The binder, an antibody Fv, covered a helix, the loop following it and a neighbouring strand on an ATP-binding protein from Actinomycetes. That surface offered a small hydrophobic patch, flanking charges and accessible backbone. All structures and binding outcomes here were predictions, with no experimental measurements behind them.

Target sequence: MEIRIGITNTGRELSFETDEAAADVKKSVASALDSGATHVTFTDNKGNAFIVPTTGLAYVEIGTEESRRVGFVA

Starting design: VH: EVQLVESGGGLVQPGGSLKLSCAASGFTFSSDTINWVRQAPGKGLEWVARIRSSILYYDTYYADSVKDRFTISRDDSKNTAYLQMNNLKTEDTAVYYCARLFPESGKKKTYWGQGTLVTVSS VL: QTVVTQEPSLTVSPGGTVTLTCGSSTGAVTGGNHPNWVQQKPGQAPRGLIGSTNSRLSGTPARFSGSLLGGKAALTLSGVQPEDEAEYYCLLAHSTYIVFGGGTKLTVL

Predicted complex (target, then binder):
């Protein structure tokens, strides 16, 4: 499953493949936001970690390559 | 300095409609989840609705007591959230607060407005 | 239907220690419920005190502390002051929705 992360203040997007369920990734992001966490960590299926400041998130897109983006336009 | 200012409260008859506004200033409104919380006279706090930011696709959630009658929305270009209340009942009489209920990332702050009174009475 | 339960009222002497609890009908309260504590004085808007179980929010006096205790969220006031007389609400997140407790009226005598 592909994860795409829109970064604020830039046109950059992080993308990677994960073996996690889409609902679990969404729940993890929601929990970080509701706890006031300063960073969110994503792990791809190769064991790489992506540590993203929560203030740097524009969107977290979960699913296929046809996923809709919201709230970020370069 | 963060402010949340509610407006649009008033007296309305049962079955009527009212739209509340929550104007925000002093923070990045577009990245925050906004909640409506109400307090009936002499009663405790009751969560009403929340709207996520673009990070989670503006998802909305409602208390069962207001589902299908109330609609939360936001306009990030105006730093404003809204609560459309339809088919109002006497039990909807309360002070309505808009709030950021959970701590702001990295700042250990939550925010509450001063509230706007909605009275549903014949 | 999830119910969040708090003691309806508690009394404490000035300088004393009191613990308010916040339980859920769905089971033990955990950090995943994001326990938050809110203070409200008569005629005033609510004010956040504690977020994320135990994190004192800006402006919250050090005498307030939050914890998880015996499957409940807990707010402990140590060295209570007369101005702490207020109503205290907890709120818990349950998946997509939020539930407030019924509130605890704290009397300082």
């Amino acid at each position: 499953m592909e994860i795409r992360i829109g970064i604020t203040n830039t046109g950059r997007e992080l993308s990677f493949e994960t073996d996690e369920a889409a609902a679990d990734v969404k729940k993890s992001v929601a929990s970080a936001l509701d706890s006031g966490a300063t960073h969110v960590t994503f792990t791809d299926n190769k064991g790489n970690a992506f540590i993203v400041p929560t203030t740097g998130l524009a969107y977290v897109e979960i699913g296929t390559e046809e996923s809709r983006r919201v709230g970020f336009v370069a | 300095e963060v402010q949340l200012v509610e407006s649009g409260g008033g007296l309305v008859q049962p079955g009527g409609s009212l739209k509340l506004s929550c104007a925000a200033s002093g923070f990045t409104f577009s990245s925050d989840t906004i909640n409506w919380v109400r307090q009936a006279p002499g009663k405790g706090l009751e969560w009403v609705a929340r709207i996520r930011s673009s990070i989670l696709y503006y998802d909305t959630y409602y208390a069962d007591s207001v589902k299908d009658r109330f609609t939360i929305s936001r306009d990030d270009s105006k730093n404003t959230a809204y609560l459309q209340m339809n088919n109002l009942k006497t039990e909807d009489t309360a002070v309505y607060y808009c709030a950021r209920l959970f701590p702001e990332s990295g700042k250990k702050k939550t925010y509450w407005g001063q509230g706007t009174l909605v009275t549903v009475s014949s | 239907q999830t119910v969040v339960t708090q003691e309806p009222s508690l009394t404490v002497s000035p300088g004393g220690t009191v613990t308010l609890t916040c339980g859920s009908s769905t089971g033990a309260v955990t950090g995943g419920n994001h326990p938050n504590w809110v203070q409200q004085k008569p005629g005033q808007a609510p004010r956040g005190l504690i977020g994320s179980t135990n994190s004192r929010l800006s402006g919250t006096p050090a005498r307030f502390s939050g914890s998880l205790l015996g499957g409940k969220a807990a707010l402990t006031l140590s060295g209570v002051q007369p101005e702490d007389e207020a109503e205290y609400y907890c709120l818990l997140a349950h998946s997509t929705y939020i539930v407030f407790g019924g509130g605890t009226k704290l009397t300082v005598l």

Numbering ran sequentially along each chain, and binder residues are marked VH or VL. At the start, VH Ile55 and VH Leu56 in CDR-H2 covered target Val29, Ala30, Leu33 and Leu57. VH Arg50 and VH Arg52 formed salt bridges with target Asp34, while VH Asp59 paired with target Lys26. Each step was compared with the reference, meaning the best design up to then.

## Step 1: VH Ser54Arg and Glu104Gln

The sequence containing VH Ser54Arg and Glu104Gln was predicted to bind more tightly and became the reference. VH position 54 traded a hydrogen bond to the backbone of target Ala58 for packing against target Tyr59, whose ring could suit arginine's flat, cationic tip. In CDR-H3, VH Gln104 grazed target Gly36, where glutamate had lacked a stable partner. VL His34 also gained contact with target Ser35. Neither mutation was tested alone.

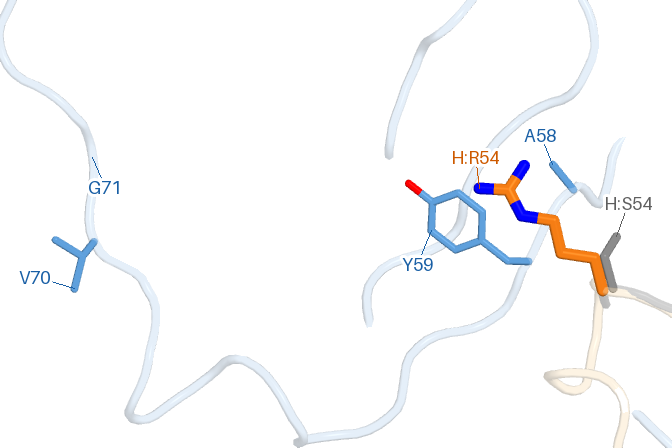
VH Ser54Arg near target Ala58 and Tyr59, with the old side chain gray, the new one orange and target residues blue. Here and below, any dashes link polar atoms that lie close in one sampled model; the text counts only contacts that most of the models share.

## Step 2: VH Arg54Lys and Leu56Pro

So, VH Arg54Lys with Leu56Pro versus the reference: predicted binding was far weaker, and both were dropped. The variant could not be placed reliably. VH Arg54 had rested on target Tyr59, and VH Leu56 on target Val29, Ala30 and Leu33. Proline may have removed that hydrophobic cover and strained the loop, though lysine could also have contributed.

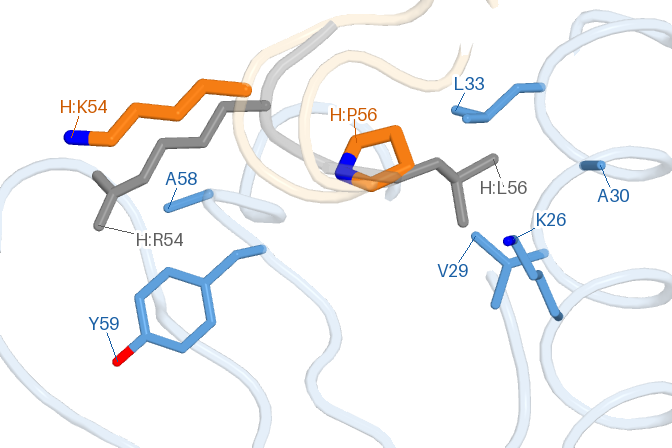
VH Arg54Lys and Leu56Pro overlaid on the earlier pose, near target Val29, Leu33 and Tyr59.

## Step 3: VH Arg54Ile and Pro103Asn

The model said VH Arg54Ile with Pro103Asn weakened the interface, so the reference stood. The shorter, branched isoleucine only brushed target Ala58 and Tyr59, giving up arginine's packing. VH Asn103, like the proline, skimmed target Leu33, Ser35 and Gly36, and now Asp34 too. The lost packing was a plausible but unproven cause.

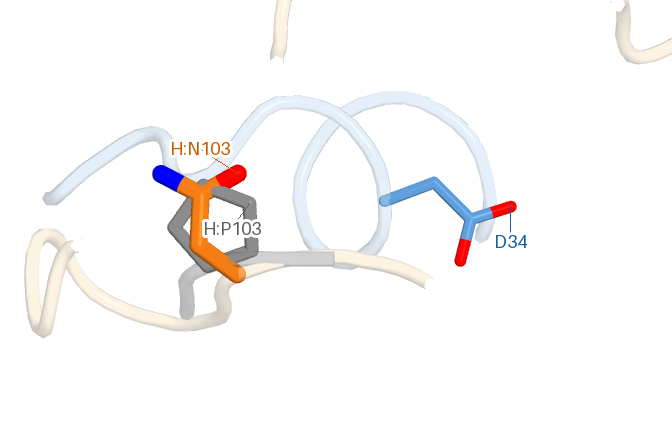
VH Pro103Asn beside target Asp34.

## Step 4: VH Tyr57His and Ser105Lys

The complex bearing VH Tyr57His and Ser105Lys was predicted to be much looser, and the pair was discarded. VH Tyr57 had lain against target Val60 and Glu61, hydrogen bonding to the latter's backbone, while VH Ser105 had bonded to target Thr54. A smaller ring or a crowded lysine might have disturbed these contacts, but no dependable structure emerged to check.

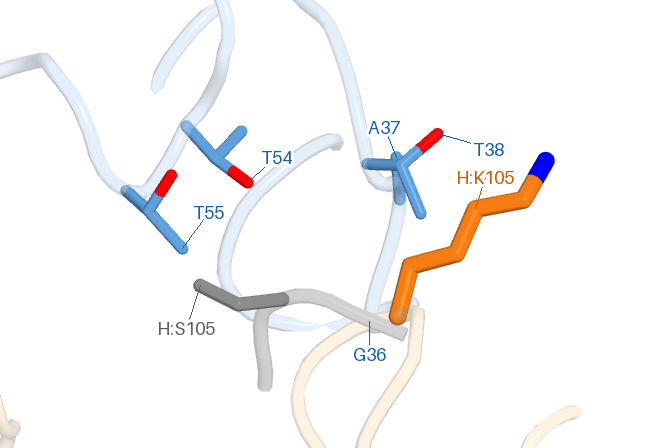
VH Ser105Lys superimposed on the earlier pose, near target Ala37 and Thr54.

## Step 5: VH Arg52Tyr

The sequence containing VH Arg52Tyr bound more tightly in the prediction and was carried forward. A salt bridge to target Asp34 gave way to packing against target Ala30 and Leu33, and VH Tyr57 lost its backbone hydrogen bond to target Glu61. With VH Arg50 already pairing with the aspartate, covering the helix's nonpolar face was probably worth more than another positive charge.

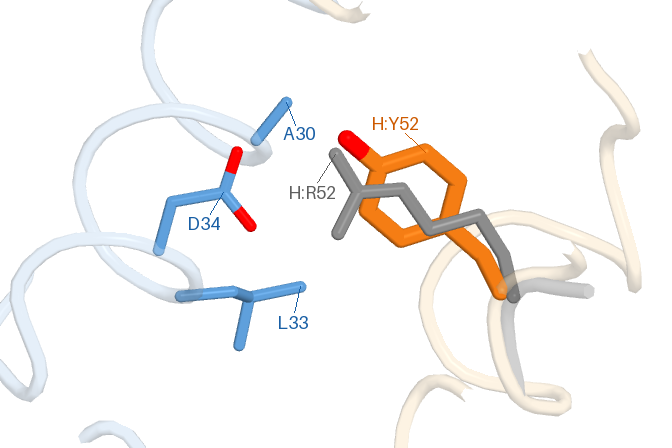
VH Arg52Tyr with target Ala30, Leu33 and Asp34.

## Step 6: VH Tyr57Lys and Asp59Gln

Set against the reference, VH Tyr57Lys with Asp59Gln had far weaker computed binding and was not kept. Its binding geometry was uncertain. Previously, VH Tyr57 had contacted target Tyr59 and Glu61, and VH Asp59 had paired with target Lys26. Removing an acid while adding a base plausibly made the loop less hospitable to that target lysine.

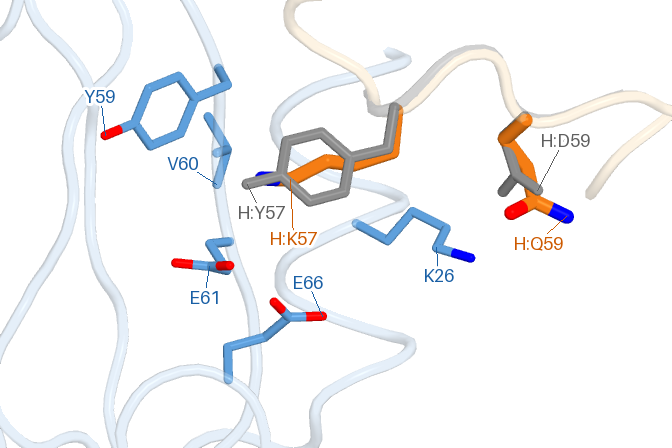
VH Tyr57Lys and Asp59Gln overlaid on the earlier pose, near target Lys26, Tyr59 and Glu61.

## Step 7: VH Arg54Tyr

According to the model, VH Arg54Tyr greatly weakened the interface, so arginine stayed. The new ring settled against target Ala58 instead of target Tyr59. This lone mutation showed that the position mattered, and suggested that a rigid aromatic could not replace arginine's reach or charge.

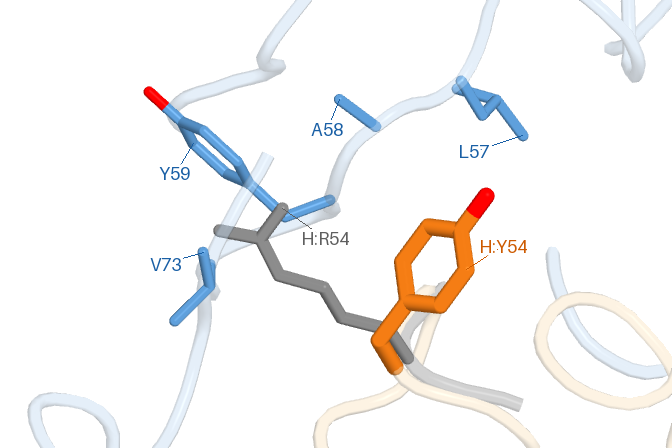
VH Arg54Tyr beside target Ala58 and Tyr59.

## Step 8: VH Tyr57Leu

The complex bearing VH Tyr57Leu was expected to be tighter, making this the new reference. Leucine lay against target Tyr59 and Glu61 just as tyrosine had, so the contacts did not explain the gain. The ring and hydroxyl were apparently dispensable.

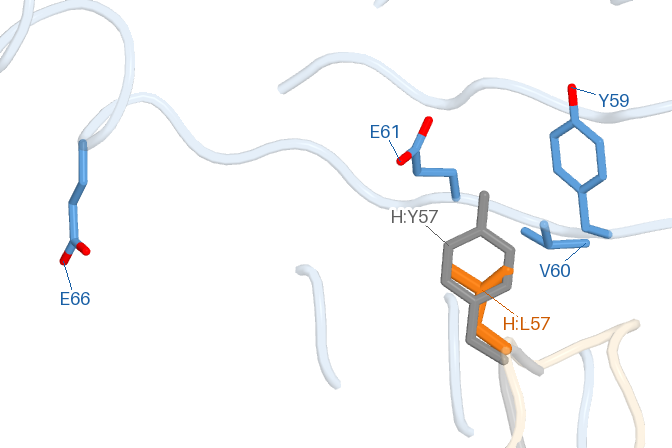
VH Tyr57Leu alongside target Tyr59, Val60 and Glu61.

## Step 9: VH Asp59Arg

The sequence containing VH Asp59Arg was predicted to bind far more loosely and was set aside. No trustworthy arrangement of the complex was found. The charge reversal removed the acidic partner of target Lys26, probably turning attraction into repulsion.

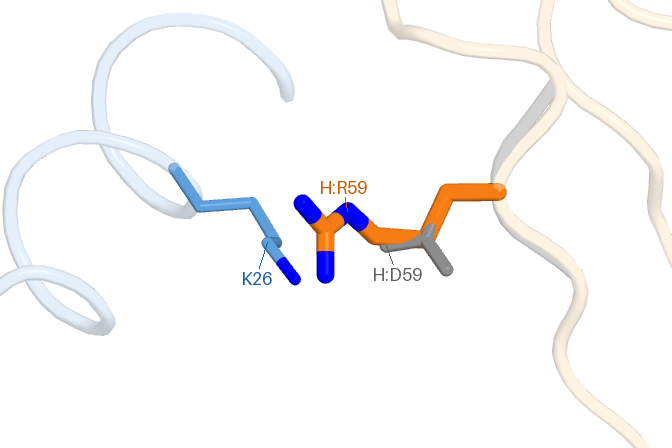
VH Asp59Arg superimposed on the earlier pose, beside target Lys26.

## Step 10: VH Tyr52Val and Arg54Tyr

So, VH Tyr52Val with Arg54Tyr versus the reference: modelled binding was much weaker, and neither was retained. The original residues had covered target Ala30, Leu33 and Tyr59, but the new contacts could not be assigned. VH Arg54Tyr had already been costly alone, leaving valine's effect unknown.

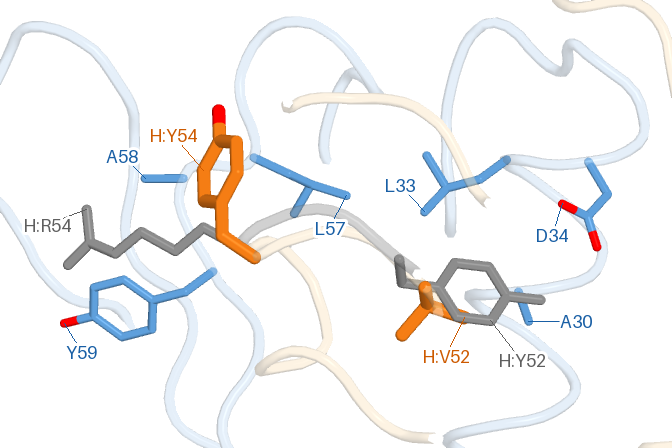
VH Tyr52Val and Arg54Tyr near target Ala30, Leu33 and Tyr59.

## Step 11: VH Phe102Tyr and VL His34Tyr

The model said VH Phe102Tyr with VL His34Tyr weakened the interface, leaving the reference unchanged. VH Tyr102 still leaned on target Asp34, to which VH Tyr52 gained a hydrogen bond. In CDR-L1, VL Tyr34 stayed against target Ser31 and Ser35 but lost histidine's hydrogen bonds to target Ser31 and its contact with target Asp34. The compact imidazole may have fitted this polar spot better, although the mutations were not separated.

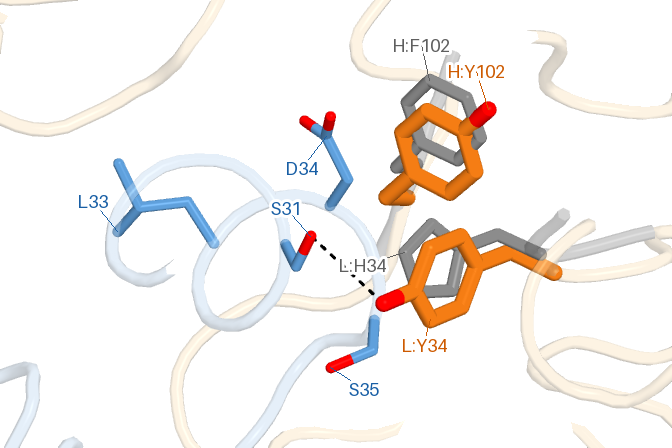
VH Phe102Tyr and VL His34Tyr around target Ser31, Asp34 and Ser35.

## Step 12: VH Arg50Gly

The complex bearing VH Arg50Gly was computed to be far looser, and the mutation was rejected. The salt bridge to target Asp34 vanished without replacement. VH Tyr52 and VH Leu56 also lost their packing against target Leu33, and VL His34 its bond to the backbone of target Ser31. The arginine thus seemed to help seat its neighbours on the helix.

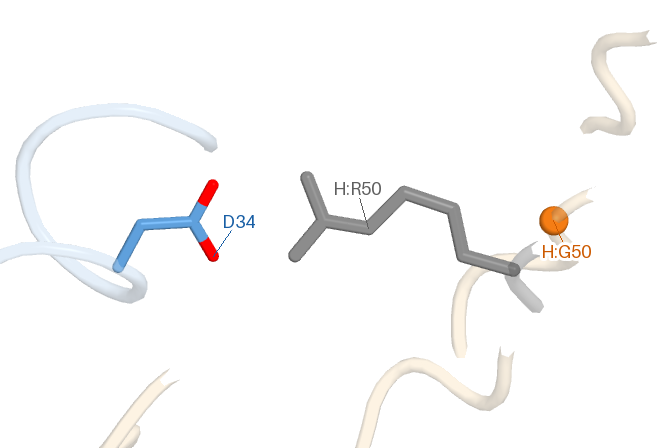
VH Arg50Gly beside target Asp34.

## Step 13: VH Phe102His and Gly106His

Compared with the reference, VH Phe102His with Gly106His had far weaker predicted binding and was dropped. VH His102 only grazed target Leu33 and Asp34, where phenylalanine had pressed against the aspartate. VH His106 lost glycine's backbone hydrogen bond to target Gly36, perhaps because a side chain hindered close approach.

The binder also shifted. VH Tyr52 exchanged packing on target Leu33 for a bond to target Asp34, and VH Gln104 engaged target Ser31. VH Ser105 lost its bond to target Thr54, as did VL His34 to the backbone of target Ser31.

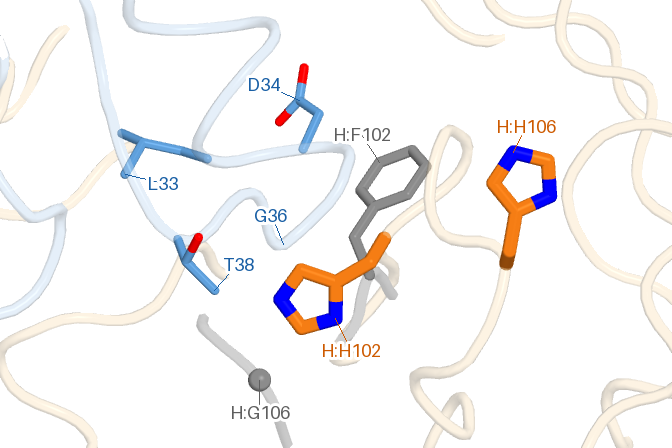
VH Phe102His and Gly106His near target Leu33, Asp34 and Gly36.

## Step 14: VH Pro103Met and VL Thr96Trp

The model said VH Pro103Met with VL Thr96Trp strengthened the interface, and both entered the reference. In CDR-L3, threonine had hardly reached target Ala30, whereas tryptophan lay against target Lys26 and Lys27, whose long aliphatic stems could suit an indole. Methionine, like proline, only skimmed target Leu33, Ser35 and Gly36. Framework residue VH Tyr61 gained a hydrogen bond to target Lys26, while VH Ser105 lost its bond to target Thr54. The contacts pointed toward tryptophan, but no variant isolated it.

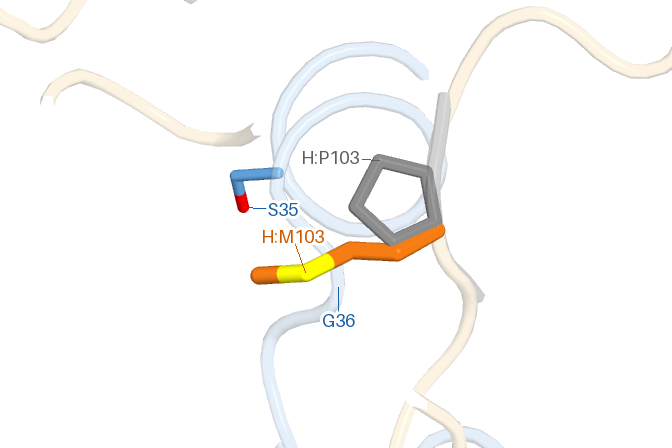
VH Pro103Met beside target Ser35 and Gly36.

## Step 15: VH Ile55Leu and Leu57Glu

The complex bearing VH Ile55Leu and Leu57Glu was predicted to be much looser, so the reference held. VH Leu55 kept target Leu33 and Leu57 and added target Val29 and Tyr59, but its backbone bonded only to target Val60, no longer to Ala58. VH Glu57 swapped packing against target Glu61 for a salt bridge with target Lys26.

Elsewhere, VH Leu56, VH Tyr61 and VL Ser95 let go of target Leu33, Lys26 and Lys27, respectively, while VH Ser105 regained target Thr54 and VL Trp96 reached target Ala30. The new contacts apparently could not offset the disturbed strand pairing and helix coverage.

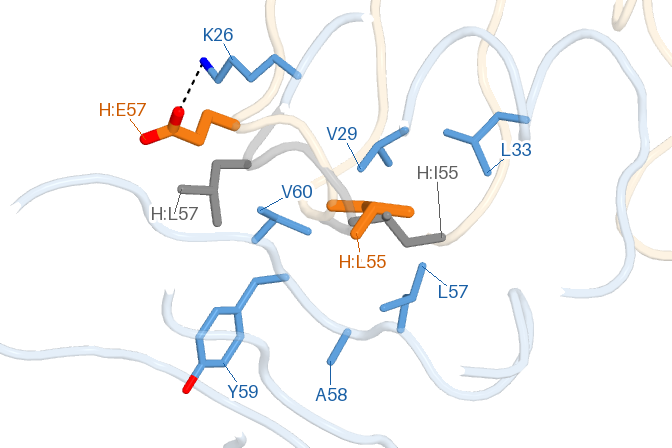
VH Ile55Leu and Leu57Glu near target Lys26, Leu33, Ala58 and Val60.

## The resulting design and the target's preferences

The best design came from step 14 and was predicted to bind far better than the start. It carried VH Arg52Tyr, Ser54Arg, Tyr57Leu, Pro103Met and Glu104Gln, plus VL Thr96Trp.

Final design: VH: EVQLVESGGGLVQPGGSLKLSCAASGFTFSSDTINWVRQAPGKGLEWVARIYSRILLYDTYYADSVKDRFTISRDDSKNTAYLQMNNLKTEDTAVYYCARLFMQSGKKKTYWGQGTLVTVSS VL: QTVVTQEPSLTVSPGGTVTLTCGSSTGAVTGGNHPNWVQQKPGQAPRGLIGSTNSRLSGTPARFSGSLLGGKAALTLSGVQPEDEAEYYCLLAHSWYIVFGGGTKLTVL

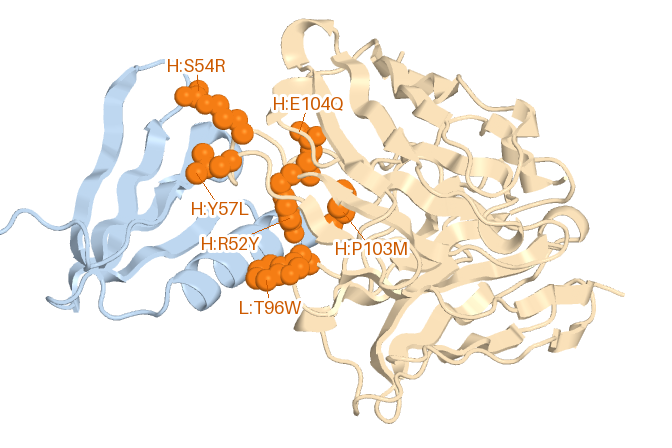
The whole final complex, with the target pale blue, the binder pale orange and side chains differing from the start as orange spheres.

The predictions favored a hydrophobic centre flanked by matched charges. VH Tyr52, Ile55 and Leu56 covered the patch around target Leu33, while VH Arg50 paired with target Asp34 and VH Asp59 with target Lys26. Along the strand, they favored arginine at VH 54, leucine at VH 57 and, more tentatively, intact backbone pairing at VH 55. Paired mutations also suggested phenylalanine at VH 102, glycine at VH 106, histidine at VL 34 and tryptophan at VL 96.

The clearest things to avoid were stripping the side chain from VH 50, reversing the charge at VH 59 and putting tyrosine at VH 54. Proline at VH 56 and charged residues at VH 57 also looked unfavorable, though they were only tried alongside other mutations.